Side-chain swaps in a minibinder against an Acinetobacter minor capsid protein

The target was a minor capsid protein from Acinetobacter, or possibly one domain of it. Its site comprised a largely hydrophobic loop, the helices flanking it, and helical patches farther along the chain.

Target sequence: MDLKQIKPKKGVRKFNAAPILQSRKAEIAYTRELLALVAYTQSEIKKDLMPMLKRYSVGDASAVQVSDRFIDEFIQALAALRNRILLITDTMAIEIARRIVEQNRQSTDQQLANMLLKFTGIDFTALMRSEDLFDAVNDAIHANVQLIKSIPSQHLDKVEQIVLNGIQSGLKSESMVKAIQGIGHSTEKRAKLIARDQTGKLTSKLTEVRQTKLGITHYYWSCSRDERVRDSHLARDGKLYAWTHVHDDGHPGIPIRCRCVAIPYTAHLFDPNAPTPEEIIAMQEAA

Starting minibinder, 89 residues: MKEIEIILDIDKDGDITVKDKNGKPLNTAPKSKNLQKLAKHAGVKPEGLSMAFRIIARLAPKIKKDKKVQKEIKEEFKKHGIKATFKLE

Predicted structure:
Amino acid sequence: MDLKQIKPKKGVRKFNAAPILQSRKAEIAYTRELLALVAYTQSEIKKDLMPMLKRYSVGDASAVQVSDRFIDEFIQALAALRNRILLITDTMAIEIARRIVEQNRQSTDQQLANMLLKFTGIDFTALMRSEDLFDAVNDAIHANVQLIKSIPSQHLDKVEQIVLNGIQSGLKSESMVKAIQGIGHSTEKRAKLIARDQTGKLTSKLTEVRQTKLGITHYYWSCSRDERVRDSHLARDGKLYAWTHVHDDGHPGIPIRCRCVAIPYTAHLFDPNAPTPEEIIAMQEAA
Amino acid sequence: MKEIEIILDIDKDGDITVKDKNGKPLNTAPKSKNLQKLAKHAGVKPEGLSMAFRIIARLAPKIKKDKKVQKEIKEEFKKHGIKATFKLE
Repeated sequence: MDLKQIKPKKGVRKFNAAPILQSRKAEIAYTRELLALVAYTQSEIKKDLMPMLKRYSVGDASAVQVSDRFIDEFIQALAALRNRILLITDTMAIEIARRIVEQNRQSTDQQLANMLLKFTGIDFTALMRSEDLFDAVNDAIHANVQLIKSIPSQHLDKVEQIVLNGIQSGLKSESMVKAIQGIGHSTEKRAKLIARDQTGKLTSKLTEVRQTKLGITHYYWSCSRDERVRDSHLARDGKLYAWTHVHDDGHPGIPIRCRCVAIPYTAHLFDPNAPTPEEIIAMQEAA
Repeated sequence: MKEIEIILDIDKDGDITVKDKNGKPLNTAPKSKNLQKLAKHAGVKPEGLSMAFRIIARLAPKIKKDKKVQKEIKEEFKKHGIKATFKLE
């Protein structure tokens, strides 16, 4: 994948500029951290709540009194568990978010430095100052703190709904236990999506900030041949856009599940005969 | 092998001029004779060196304010046989 080039539209001179790609290493690291949080939450549910569910189905009191008493006990146990898990998550979320955002920043900056080195022969790592990314980094940390906190919170909300609805419907404890295991699996899937989606979004935003500061102000929208691509993104494929252009759903990598990439347009920086970005856009609009 | 000396002259407005050791402006366009000679000496492509000077020019106001960045740029050019001196007006 790292050696494939998606060619620009016919008639535009190709310069072997590699797009900045989402870090698979950072995505895997984030996934691992989020799955550990899911596993911890599920383990605590099994310790604190599952014994209660198993005892419920063996009750010998009147159905109304047994159900009301169990609901009160379950709500109290769930509230205690929620408070403990969310307190632990609050202390972890900032550290996880900062670590993952820094890993993505390092990957983006290394790829940009490598691209500049290949084109110029000169190492420009010194020009990639952290201050230039301050807003993008802080916004990403804030967004990811909220997403990380939401994982155990929504997990516990769904467990509550399963148990309360199950008791009202007369479900056996075995059925509720199996449904709670299913919530564990769906929560793992959500955690994986968060890691992949947030890694892509951050890569896109850091690329925008870094490239525009260096005078690389335009890119070709490029879609992968081996992915399902929504029609609006196919319509953009092969077209030049400014980083200042407003797409309905954002630049490549910003829309949910987007795997399209931004191929930097640098031809006019090397070749005085290459068209300016403005000339290319004018031709695109006339077609 | 002797280093080729250049001056990176950043004026009050943050605009950069690349000059030879005698203070004469160098044309940094990729086809210029002076740039091609400098690029051959540095072991890089003329188009690449021209782009490097354009990047420096875009960032000159920030470079002017940051002595650590200035030092790192000078060290990087030195690896290519170029002695770069900053003149900050």

Binder helices 2 and 3 lay against the target loop G121 to F124 and its neighbours, with helix 2 also reaching target L214, L269 and F270. All structures and changes in binding came from computation, not measurement. Each mutant was made from, and compared with, the best design so far, called the parent.

1. V69->L altered a valine in binder helix 3 that only grazed target A126, L127 and R129. The mutant was far superior by the score and became the parent. L69 packed against target A126, although binder I63 lost contact with target L127. The longer side chain probably closed a gap that valine could not span.

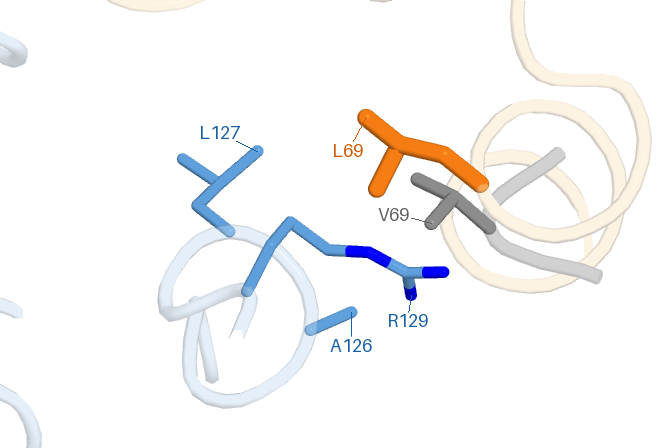
V69->L beside target A126, L127 and R129, with the old side chain gray, the new one orange and target residues blue. The close-ups each come from a single predicted structure, whose polar contacts are dashed; the discussion ignores those that don't recur across predictions.

2. H80->F replaced a helix 3 histidine that hydrogen-bonded to the backbone of target G121 and rested on I122. The modelled interaction got much weaker, and H80 was kept. No reliable pose emerged. Phenylalanine offers a ring but no polar nitrogen, so the missing hydrogen bond was a likely cause.

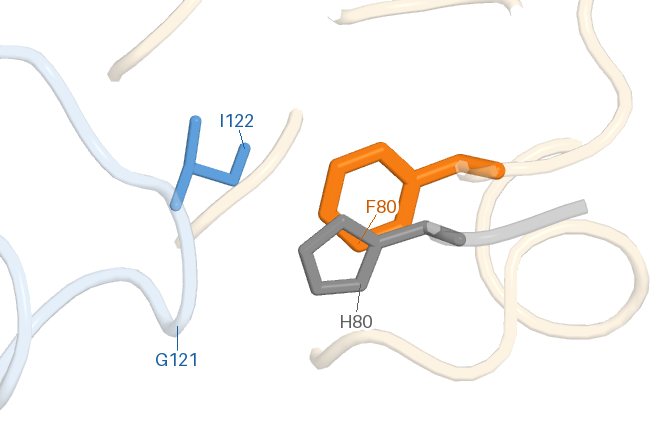
H80->F with target G121 and I122.

3. V44->K/E47->I changed a loop valine lying against target G121 and a helix 2 glutamate that brushed target F270. By the score this mutant was far inferior, and both swaps were dropped. K44 still met G121, and I47 packed against target F15 and F270. Binder F77 reached target I122, while binder R58 lost its hydrogen bond to the backbone of target T212. That loss or the more positive charge may have mattered, but neither swap could be blamed alone.

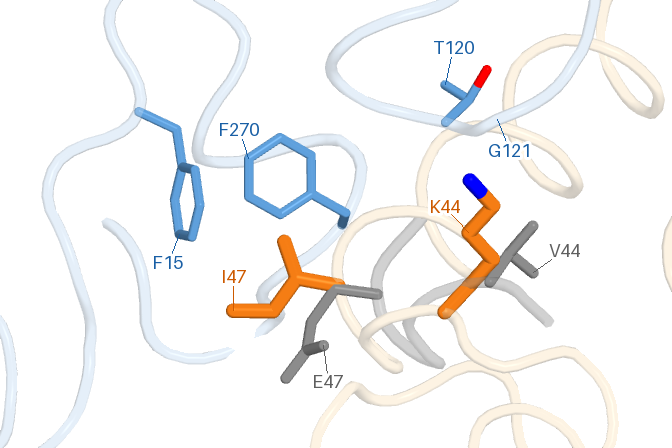
V44->K/E47->I with target F15, T120, G121 and F270.

4. R54->M/K68->N replaced a helix 2 arginine that touched target L269 and hydrogen-bonded to its backbone, along with a helix 3 lysine lacking any steady target contact. The score was about unchanged, so the parent stayed. M54 kept the packing without the hydrogen bond, and N68 found no lasting partner. The bond to L269 appeared dispensable.

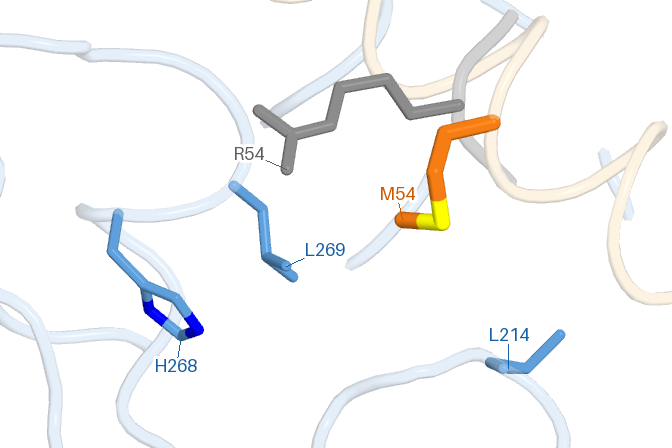
R54->M with target L214, H268 and L269.

5. L49->F enlarged a helix 2 leucine that scarcely reached target T120. The modelled interaction weakened, and the swap was set aside. F49 packed against target I122, and binder M51 gained contact with target T266. These added contacts did not explain the decline, though the rigid ring may have fitted awkwardly.

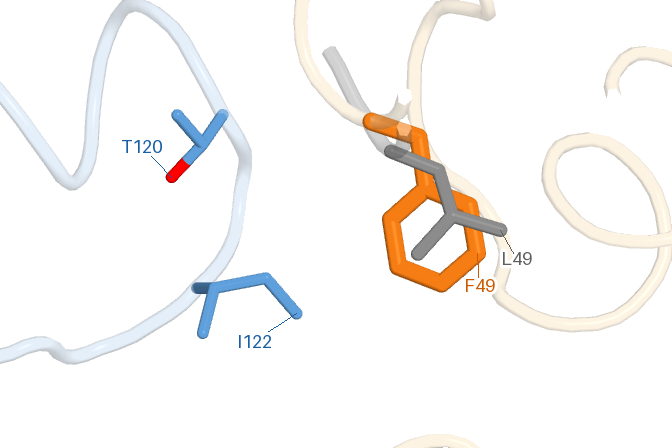
L49->F beside target T120 and I122.

6. I56->K put lysine in place of a helix 2 isoleucine seated on target F124. The mutant proved far inferior by the score and was discarded. It could not be placed on the target with confidence. Burying a charge beside the phenylalanine ring, away from water, was probably costly.

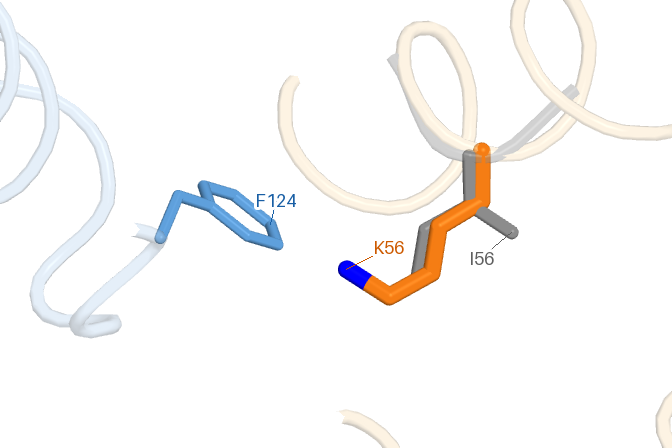
I56->K laid onto the parent's pose, with target F124.

7. D66->E lengthened a binder loop aspartate that formed a salt bridge with target R129 and lay near the like charge of target E131. A weaker modelled interaction resulted, and D66 remained. E66 had the same two neighbours, while binder E47 and M51 gained packing against target F270 and T266, respectively. The contacts offered no clear reason, although a more flexible side chain may cost more to hold in a salt bridge.

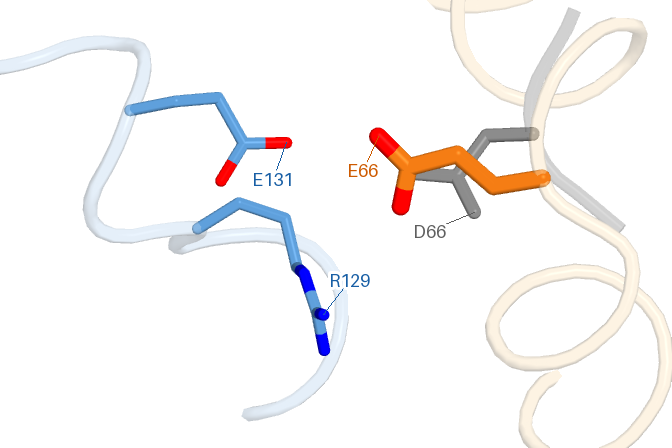
D66->E with target R129 and E131.

8. E76->H exchanged a helix 3 glutamate that packed against target I122 and D123 and hydrogen-bonded to the D123 backbone, despite that residue's like charge. The modelled interaction became much weaker, leaving the parent in place. The mutant had no dependable pose. The histidine ring may have been unable to reproduce the backbone hydrogen bond.

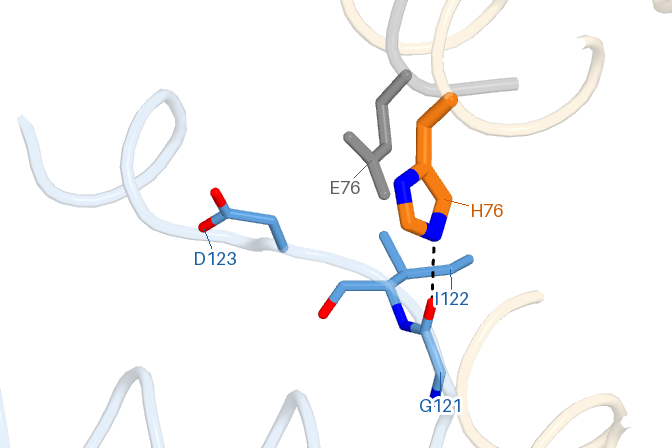
E76->H with target G121, I122 and D123.

9. N34->D/A52->Y changed a helix 1 asparagine with no steady target contact and a helix 2 alanine touching target T120 and F124. This mutant was superior by the score, and both swaps passed into the new parent. D34 also lacked a steady contact, whereas Y52 lay against target I122, F124 and L127. The pose shifted: binder V44 reached target I122, binder E47 packed against target F270, and binder K45 formed a backbone-to-backbone hydrogen bond with target T120. Binder M51 and R54 parted from target T120 and L269, respectively. Covering the hydrophobic patch with a ring was a plausible benefit, but neither swap was tested alone.

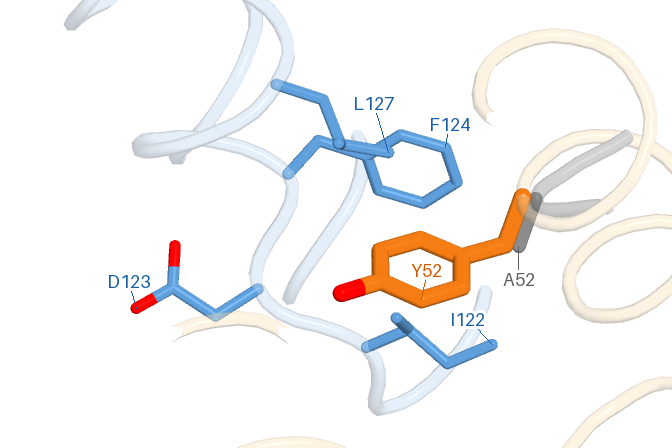
A52->Y with target I122, D123, F124 and L127, the old binder laid onto the new pose.

10. E76->R reversed the charge of the helix 3 glutamate, which still touched target I122 and D123 and bonded to the D123 backbone. The result was far inferior by the score and was not kept. No trustworthy pose was obtained. Arginine might attract the D123 side chain, but it is long and cannot accept a hydrogen bond, so it probably suited the backbone poorly.

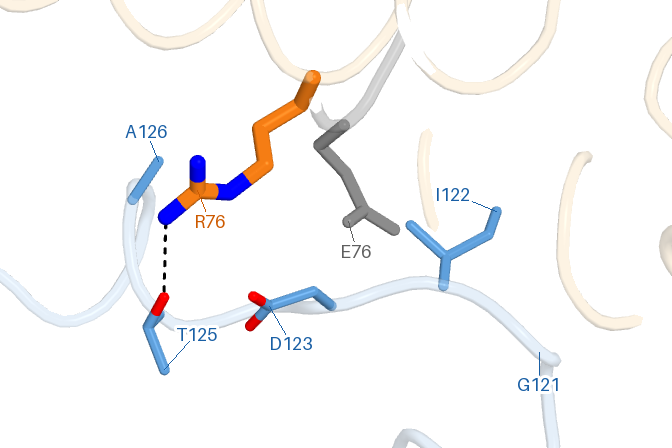
E76->R with target G121, I122, D123, T125 and A126.

11. E76->N placed a shorter, neutral amide at the same position, against target I122 and D123. The modelled interaction stayed about as strong, and the parent kept E76. N76 lost the packing and the charge repulsion but retained the hydrogen bond to the D123 backbone. Together with the histidine and arginine mutants, this suggested that the bond mattered more than the negative charge.

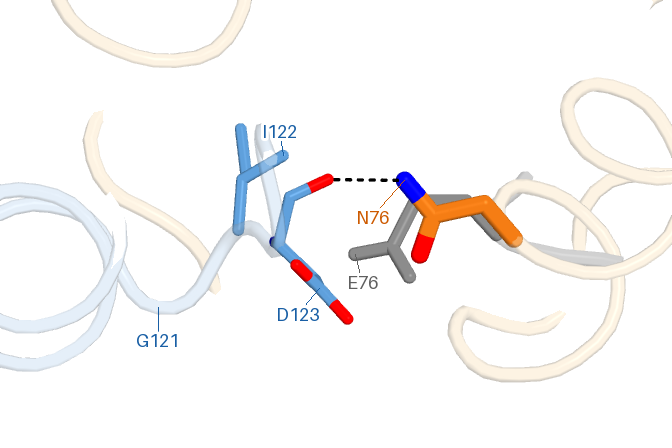
E76->N beside target G121, I122 and D123.

12. V44->F enlarged the binder loop valine, which now rested on target G121 and I122. The score marked the mutant as inferior, so valine stayed. F44 touched the same two residues. The ring added bulk without new partners, suggesting that a compact side chain suited this spot, as mutant 3 had hinted but could not establish.

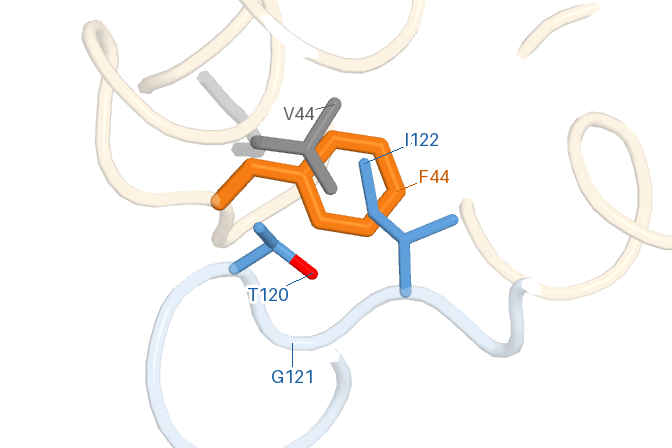
V44->F with target T120, G121 and I122.

13. L49->V shortened the helix 2 leucine, which in this parent packed against target I122. The modelled interaction got weaker, and leucine was retained. V49 made only glancing contact with I122. Since phenylalanine had also been inferior in the earlier parent, leucine seemed to give enough reach without excess bulk.

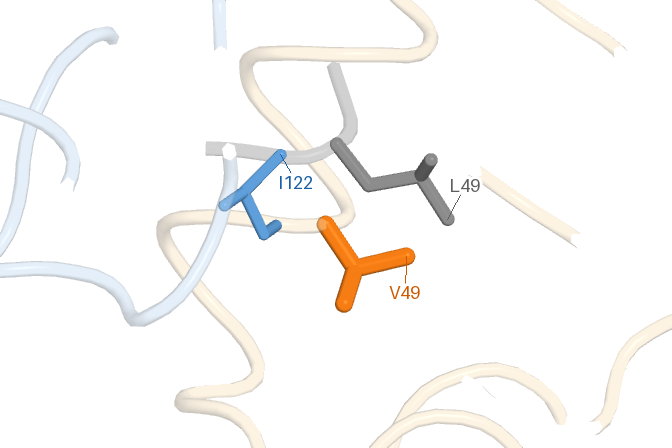
L49->V beside target I122.

14. K45->T/E72->Y replaced a loop lysine that touched target T120 and bonded to it backbone to backbone, and a helix 3 glutamate resting on target A126. By the score, mutant and parent were about level, and neither swap was adopted. T45 and Y72 preserved those contacts. A main-chain bond needs no particular side chain, which probably explained the tolerance at position 45.

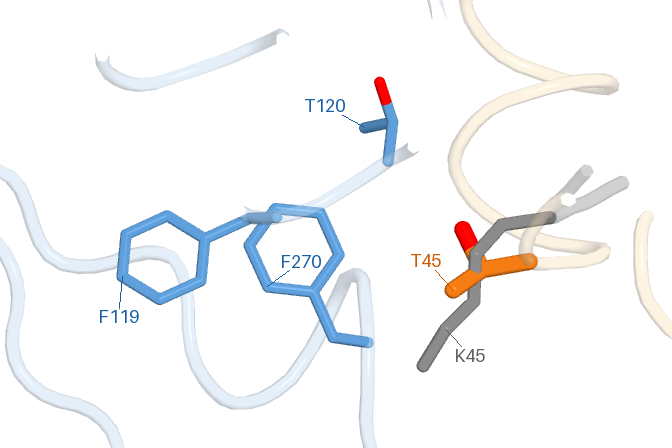
K45->T with target F119, T120 and F270.

15. I55->E put glutamate in place of a helix 2 isoleucine that packed against target F124, L127 and L214. The modelled interaction grew stronger, and the mutant became the parent. E55 kept only the contact with L214, so packing did not explain the gain. The carboxylate may have stayed solvated and benefited from the positive charge of target K213, though no salt bridge was seen.

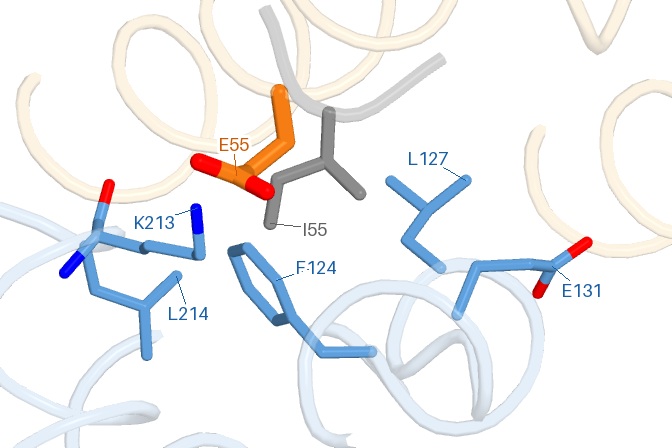
I55->E with target F124, L127, E131, K213 and L214.

The best design carried N34->D/A52->Y/I55->E/V69->L. It was far superior to the start by the score, and its interface was predicted with confidence.

Final sequence: MKEIEIILDIDKDGDITVKDKNGKPLNTAPKSKDLQKLAKHAGVKPEGLSMYFREIARLAPKIKKDKKLQKEIKEEFKKHGIKATFKLE

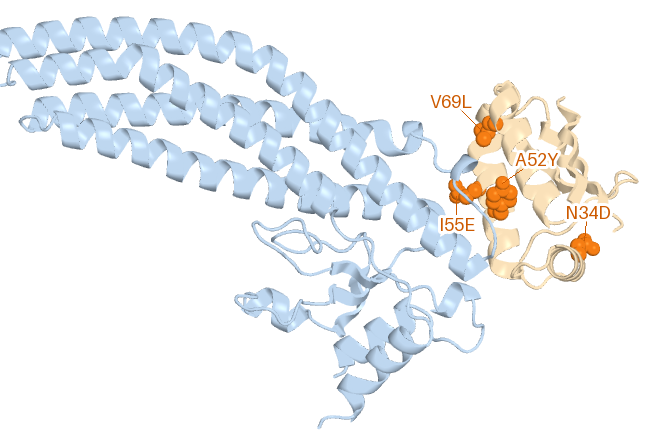
The whole final complex, with the target pale blue, the binder pale orange and side chains that differ from the start as orange spheres.

The predictions favored a binder that covered target I122, F124, A126 and L127 with well-fitted, largely nonpolar side chains: leucine at binder positions 49 and 69, isoleucine at 56, and tyrosine at 52, though the tyrosine was tested only alongside D34. They also favored hydrogen bonds to the target loop's backbone, from histidine at 80 and glutamate or asparagine at 76. Around this core they preferred a compact valine at 44, aspartate at 66 facing target R129, and glutamate over isoleucine at 55 beside target L214. Binder positions 45, 54, 68 and 72 tolerated the paired swaps tried. The swaps most clearly to avoid were lysine at 56, histidine or arginine at 76, phenylalanine at 80, and lysine at 44 combined with isoleucine at 47. Phenylalanine at 44 or 49, valine at 49 and glutamate at 66 carried smaller but clear predicted costs.